# A nanobody against a bacterial iron-sulfur cluster carrier protein

The starting design was a 112-residue nanobody for which modelling found no reliable position on its target, a bacterial iron-sulfur cluster carrier protein. None of these binders was made or assayed, so every structure and every effect on binding is a prediction. Residues are numbered sequentially along each chain, not by an antibody scheme.

Target sequence: MASDNEANLLPTPDQIESALEGVLDPELGVNIVALGLIYGIEVSPEGIVQLRMTMTTPACPLRTYLARQIAMQLSRIGGITGLRIEWVWDPPWTPEKMRPTARQQLGFPA

Starting nanobody: EVQLVESGGGLVQAGGSLRLSCVASGITVSTSLIAWYRQPPGNERDWVATIVPAKIVYADSVKGRFTVSRDNAKNTLYLQMNSLEPEDTATYYCWDRGSYIWGQGTLVTVSS

In silico complex, binder last:
């Protein structure tokens, strides 16, 4: 290969965010990115994805369900060697964290 | 300051109906994300339905039997439960996503 660009096979946070749009919140039927549930994405040099995110429900089984769906979506991206999810509750989620189209779809005021 | 108060629970025979109420203060039900949950005796809380301004989403176990509605003038949500089965026996709660506040719950007992 003729250039150093091929040595940079790690995904960017934007690529990870795009893949996460494939993960739906089971209570609302809207993807977790559009709901504003992703508070932070970091990718280590080793290919470990670190997500800071919140949830729509306090129930423990839904946390496990979402983690599994996230892992499945991210497993399709080359260069990822691991996933760590930090579940956070601060700052509190509000409807204003949603993308405008999701907020309109769910009927929240602009 | 956010307060949710459920009522309307009681004893009903299988096949019967009940309507539960959730009266809210400190939030406006028409612009909030609120959910109904239930906790069967000796079990974890189960999701029943989620209410957002534009739509209502139901758990599969209650679709077609339970209906949520709002009375915005009274700042109140209702859960109309029809065709009740003994498996619907639980304490029913409403929950506000924005404040993480739970109501105190109302007990529904369905006898066979």
């Amino acid at each position: 290969m003729a250039s150093d660009n091929e040595a940079n096979l790690l995904p960017t946070p934007d690529q990870i965010e795009s893949a996460l749009e494939g993960v739906l919140d089971p209570e609302l039927g809207v993807n977790i990115v559009a709901l504003g549930l992703i508070y932070g994405i970091e990718v280590s040099p080793e290919g470990i994805v670190q997500l800071r995110m919140t949830m729509t429900t306090p129930a423990c089984p839904l946390r496990t369900y979402l983690a599994r769906q996230i892992a499945m979506q991210l497993s399709r991206i080359g260069g990822i060697t691991g996933l760590r999810i930090e579940w956070v509750w601060d700052p509190p989620w509000t409807p204003e964290k949603m993308r405008p189209t999701a907020r309109q779809q769910l009927g929240f005021p602009a | 300051e956010v307060q949710l108060v459920e009522s309307g629970g009681g004893l009903v025979q299988a096949g019967g109906s009940l309507r539960l109420s959730c009266v809210a203060s400190g939030i406006t039900v028409s612009t909030s994300l609120i959910a109904w949950y239930r906790q069967p005796p000796g079990n974890e809380r189960d999701w029943v339905a989620t209410i957002v301004p534009a739509k209502i989403v139901y758990a599969d176990s209650v679709k077609g039997r339970f209906t949520v509605s709002r009375d915005n003038a009274k700042n109140t949500l209702y859960l109309q439960m029809n065709s009740l089965e003994p498996e619907d026996t639980a304490t029913y709660y409403c929950w506000d996503r924005g404040s993480y506040i739970w109501g105190q719950g109302t007990l529904v007992t369905v006898s066979s």

## The CDR2 loop

The first design combined Pro53→Thr and Lys55→Ser in the binder's CDR2, and the predicted effect was negative. Neither it nor its parent settled on the target, so there were no contacts to explain the difference. The starting sequence was kept.

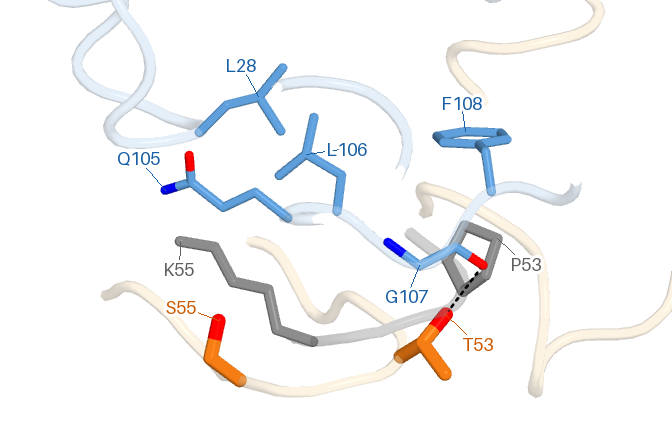
Pro53→Thr and Lys55→Ser with target Leu28 and Gln105 to Phe108; close-ups show old side chains in gray, new ones in orange and target residues in blue. Here and below, any dashes link polar atoms that lie close in one sampled model; the text follows the consensus of the predictions, so the two can differ.

Val52→Ser together with Val57→Ile had a large positive predicted effect. The nanobody now took up a defined position: its Ser52 lay against target Leu106 and hydrogen-bonded to that residue's backbone, while its Ile57 rested on target Leu28. With both mutations carried forward, this became the best design so far.

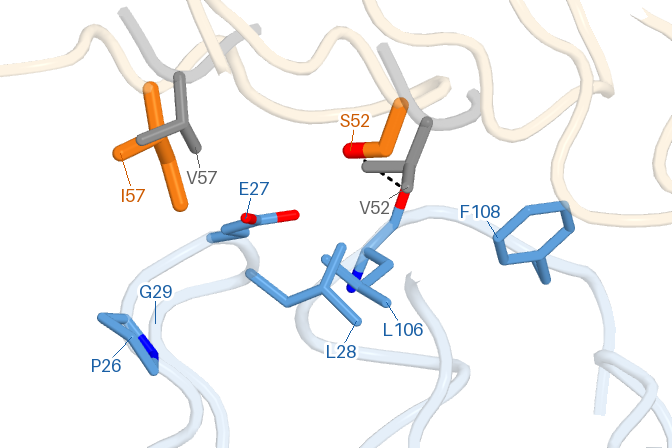
Val52→Ser and Val57→Ile with target Glu27, Leu28, Leu106 and Phe108.

Reversing one of them, Ile57→Val, was predicted to be neutral. Valine still reached target Leu28, although binder Arg97 lost touch with that leucine. This design differed from the start only by Ser52, which identified serine as the main source of the gain, probably because its small side chain offers a hydroxyl that valine lacks. Ile57 stayed.

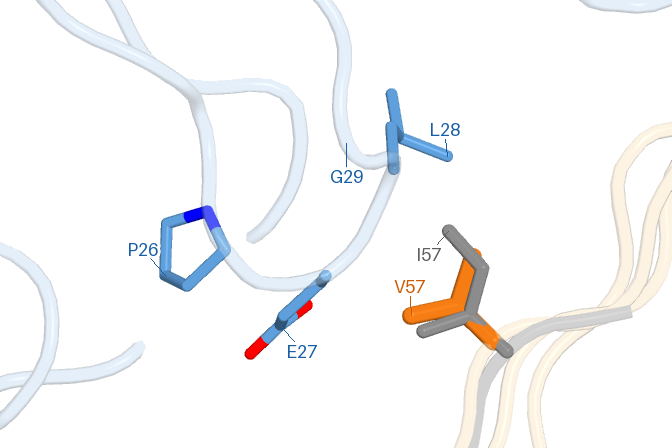
Ile57→Val with target Pro26 to Gly29.

## CDR3 and neighbouring CDR1

Trp95→Ser in CDR3 left predicted binding essentially unchanged and was not kept. The tryptophan had covered target Thr57, whereas serine made no lasting contact. Other binder residues may have compensated: Tyr37 met that threonine, Arg97 hydrogen-bonded to it while leaving target Leu28, and Leu33 reached target Trp93.

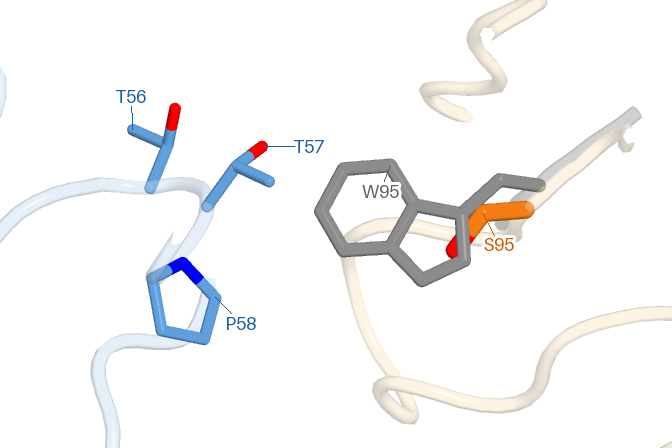
Trp95→Ser with target Thr56, Thr57 and Pro58.

For Tyr100→Asp, the predicted effect was negative, and tyrosine stayed. It had hydrogen-bonded to the backbone of target Trp93, while aspartate only grazed target Thr56 and Pro58. Binder Thr50 also lost its bond to the backbone of target Glu27, though binder Leu33 gained contact with target Phe108. A short, charged side chain may have paid to shed water without finding a partner.

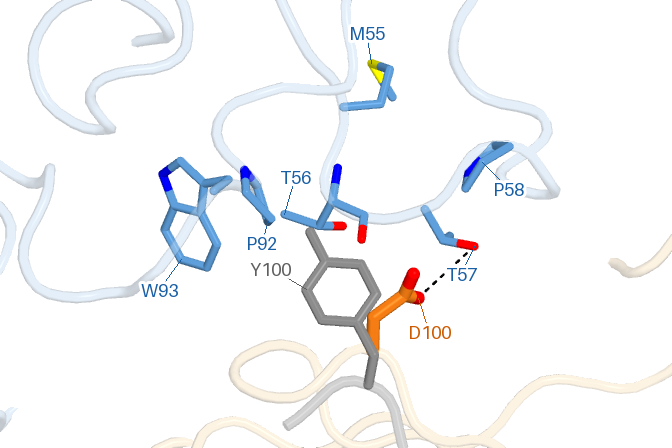
Tyr100→Asp with target Thr56, Pro58, Pro92 and Trp93.

Leu33→Phe in CDR1, paired with Arg97→Phe, had a strongly negative predicted effect. Binder Leu33 had leaned on target Leu28. Binder Arg97 had formed a salt bridge with target Glu27 and a hydrogen bond with Thr56, while lying against Leu28, Thr56 and Trp93. With both phenylalanines, no dependable binding position remained. Crowding or lost polar bonds could have been responsible, and the pair was discarded.

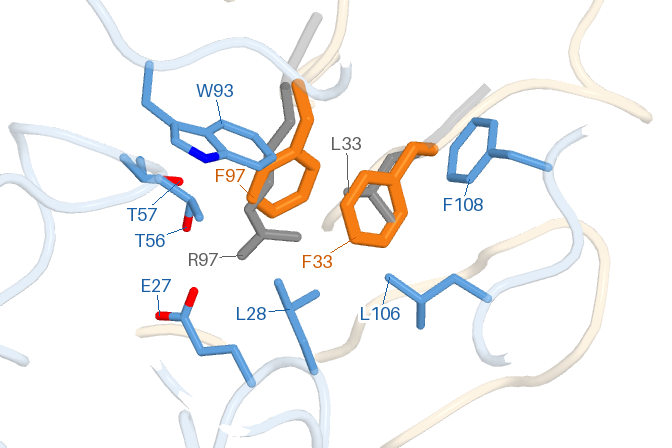
Leu33→Phe and Arg97→Phe with target Glu27, Leu28, Thr56 and Trp93.

The predicted effect of Arg97→Tyr was positive. Tyrosine replaced the salt bridge to target Glu27 with a hydrogen bond and gave up the bond to Thr56, but still lay against Leu28, Thr56 and Trp93. Its ring plausibly suited these largely nonpolar surroundings while its hydroxyl satisfied the glutamate. Elsewhere, binder Tyr37 met target Thr57, and binder Tyr100 lost its bond to target Trp93. This became the best design so far.

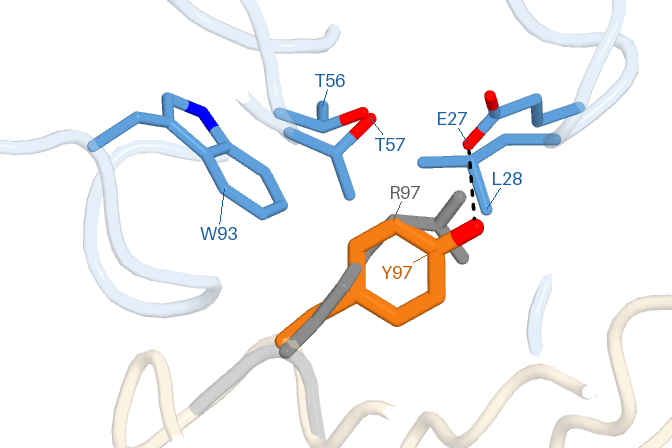
Arg97→Tyr with target Glu27, Leu28, Thr56 and Trp93.

Leu33→Val produced a negative predicted effect and was dropped. Leucine had spanned target Leu28 and Phe108; valine reached only Phe108, suggesting that it was too short. Binder Pro53 also parted from target Phe108, and binder Tyr97 from target Trp93. New contacts from binder Tyr100 to target Thr56 and the Met55 backbone evidently did not compensate.

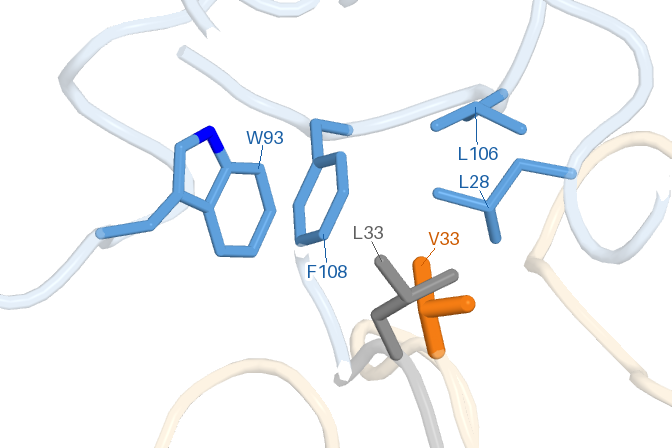
Leu33→Val with target Leu28, Trp93, Leu106 and Phe108.

## Around target Leu28 and Leu106

Ile57→Thr made no appreciable difference to predicted binding, so isoleucine remained. The binder's new threonine traded nonpolar contact with target Leu28 for a hydrogen bond to the Glu27 backbone, but binder Thr50 lost its own bond to that backbone. The exchange seemed roughly even, despite added contacts from binder Trp47 and Trp102 to target Pro26 and Ala59, respectively.

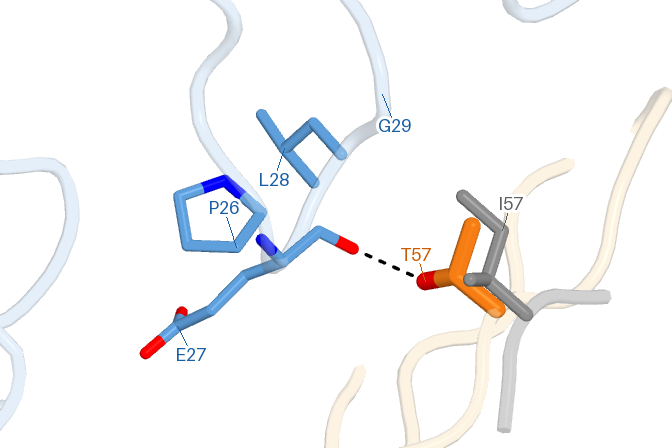
Ile57→Thr with target Pro26 to Gly29.

When Ala54→Tyr was combined with Tyr97→Leu, the predicted effect was large and negative. Binder Ala54 had nestled against target Leu106, their backbones hydrogen-bonded, and binder Tyr97 had tied target Glu27 to the nearby nonpolar surface. The new design could not be placed reliably and was set aside. Leucine cannot bond to the glutamate, and tyrosine might have crowded CDR2, but the two effects could not be separated.

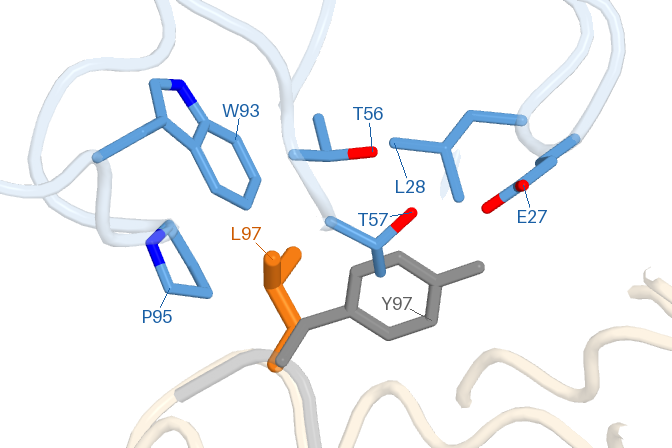
Tyr97→Leu, laid onto the earlier design's pose, with target Glu27, Leu28, Thr56 and Trp93.

Lys55→Tyr was neutral in the prediction and was not adopted. Like lysine, tyrosine hydrogen-bonded to the backbone of target Leu28. It added a hydrogen bond to target Gln105 and lay across Gln105 and Leu106, while binder Trp47 touched target Pro26. The richer contacts brought no evident advantage.

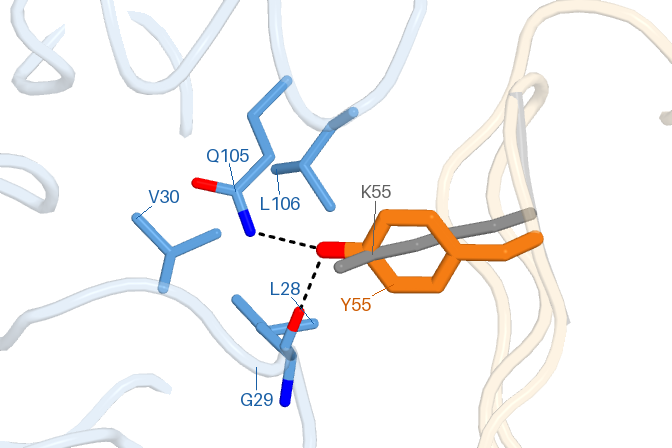
Lys55→Tyr with target Leu28, Gln105 and Leu106.

A strongly negative predicted effect followed Pro53→Phe, so proline was retained. Phenylalanine still lay against target Gly107 and Phe108, and its backbone even hydrogen-bonded to that of target Leu106. However, binder Ser52 lost its bond to that same backbone. Replacing the compact, rigid proline may have distorted the loop and displaced the important serine.

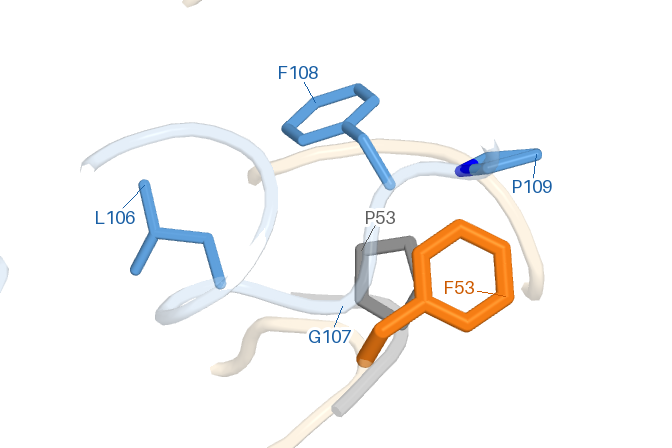
Pro53→Phe with target Leu106 to Pro109.

## The Trp93 loop and the CDR2 contacts

Tyr100→Arg had a positive predicted effect and gave the new best design so far. Tyrosine had by then been resting on target Pro58; arginine instead lay along target Pro92 and hydrogen-bonded to the Trp93 backbone. Its long, flexible side chain, tipped with hydrogen-bond donors, probably reached this loop more comfortably than tyrosine or aspartate.

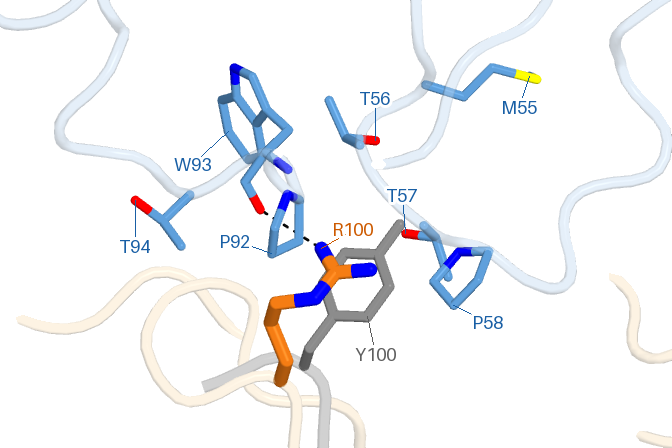
Tyr100→Arg with target Pro58, Pro92 and Trp93.

The predicted effect of Lys55→Met with Arg100→Val was negative. Methionine preserved the lysine's contact with target Leu106 but not its bond to the Leu28 backbone. Valine merely brushed target Pro92, Trp93 and Thr94, without the arginine's hydrogen bond. Either loss could have mattered, and neither mutation was kept.

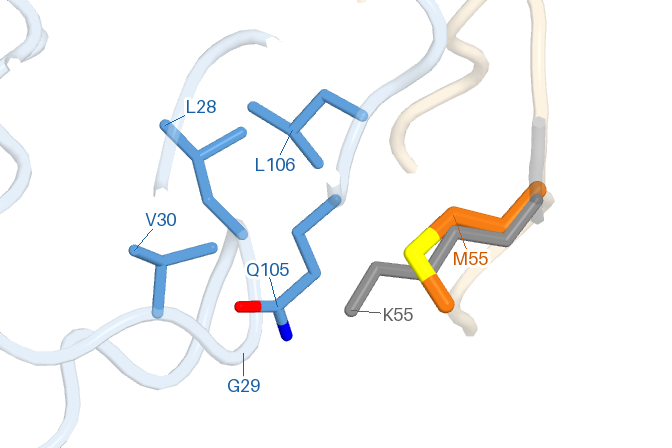
Lys55→Met with target Leu28, Gln105 and Leu106.

Lys55→Leu with Tyr97→Glu had a sharply negative predicted effect and was rejected, leaving no trustworthy model of the complex. Leucine lacked the lysine's donor for the target Leu28 backbone. Glutamate would have put negative charge beside target Glu27, where tyrosine had hydrogen-bonded and covered target Leu28, Thr56, Trp93 and Pro95. Repulsion was a plausible cause, though neither mutation was tried alone.

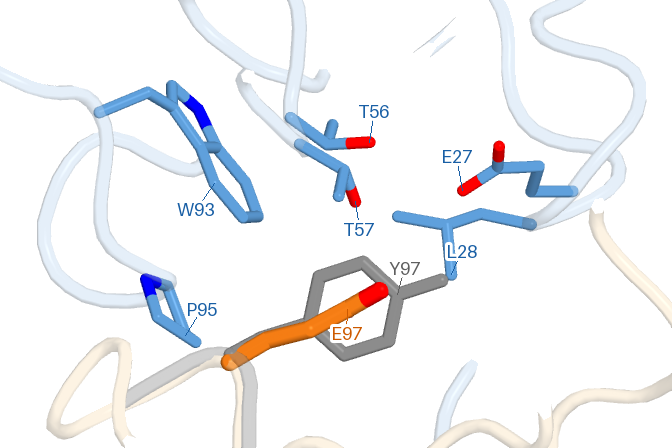
Tyr97→Glu, laid onto the earlier design's pose, with target Glu27, Leu28, Trp93 and Pro95.

With Ala54→Val, predicted binding stayed about level, and alanine was kept. Valine still lay against target Leu106 and also touched Gly107, but the backbone hydrogen bond to Leu106 disappeared. The extra contact may have balanced that loss.

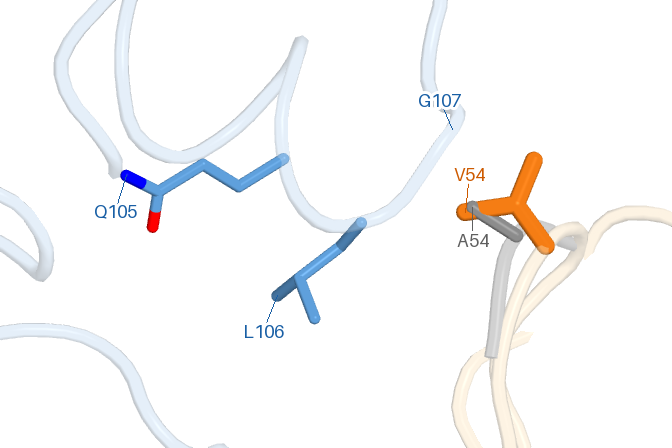
Ala54→Val with target Gln105, Leu106 and Gly107.

## The interface as a whole

The best design overall carried Val52→Ser, Val57→Ile, Arg97→Tyr and Tyr100→Arg. It was predicted to bind far better than the start, through a confidently modelled interface.

Final nanobody: EVQLVESGGGLVQAGGSLRLSCVASGITVSTSLIAWYRQPPGNERDWVATISPAKIIYADSVKGRFTVSRDNAKNTLYLQMNSLEPEDTATYYCWDYGSRIWGQGTLVTVSS

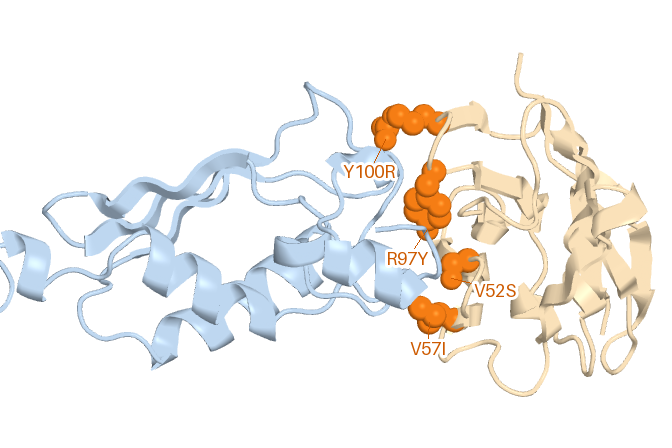
The whole final complex, with the target in pale blue, the binder in pale orange and the side chains that differ from the start as orange spheres.

On this target, the predictions favored nonpolar contact around Leu28, Trp93, Leu106 and Phe108, anchored by hydrogen bonds to Glu27 and exposed backbone. In the binder's CDR2, that meant a small hydroxyl-bearing residue, Ser52, for the target Leu106 backbone, with compact Pro53 beside it. In CDR1, Leu33 supplied enough length to bridge target Leu28 and Phe108. In CDR3, Tyr97 offered a ring and a donor for target Glu27, and Arg100 a long donor for the Trp93 backbone. Framework residues Tyr37, Trp47 and Trp102, never varied, completed the surface around target Pro26, Glu27 and Thr57.

Other binder positions were more forgiving in the models. Position 57 accepted isoleucine, valine or threonine, position 54 alanine or valine, and position 95 tryptophan or serine. Position 55 accepted lysine or tyrosine, both able to bond to the target Leu28 backbone.

The predictions argued against a bulky ring at binder position 53, a shorter side chain at 33 and aspartate at 100. Less certainly, because these mutations came only in pairs, they discouraged large rings at 33 and 54, and removing the side-chain donor from 55, 97 or 100.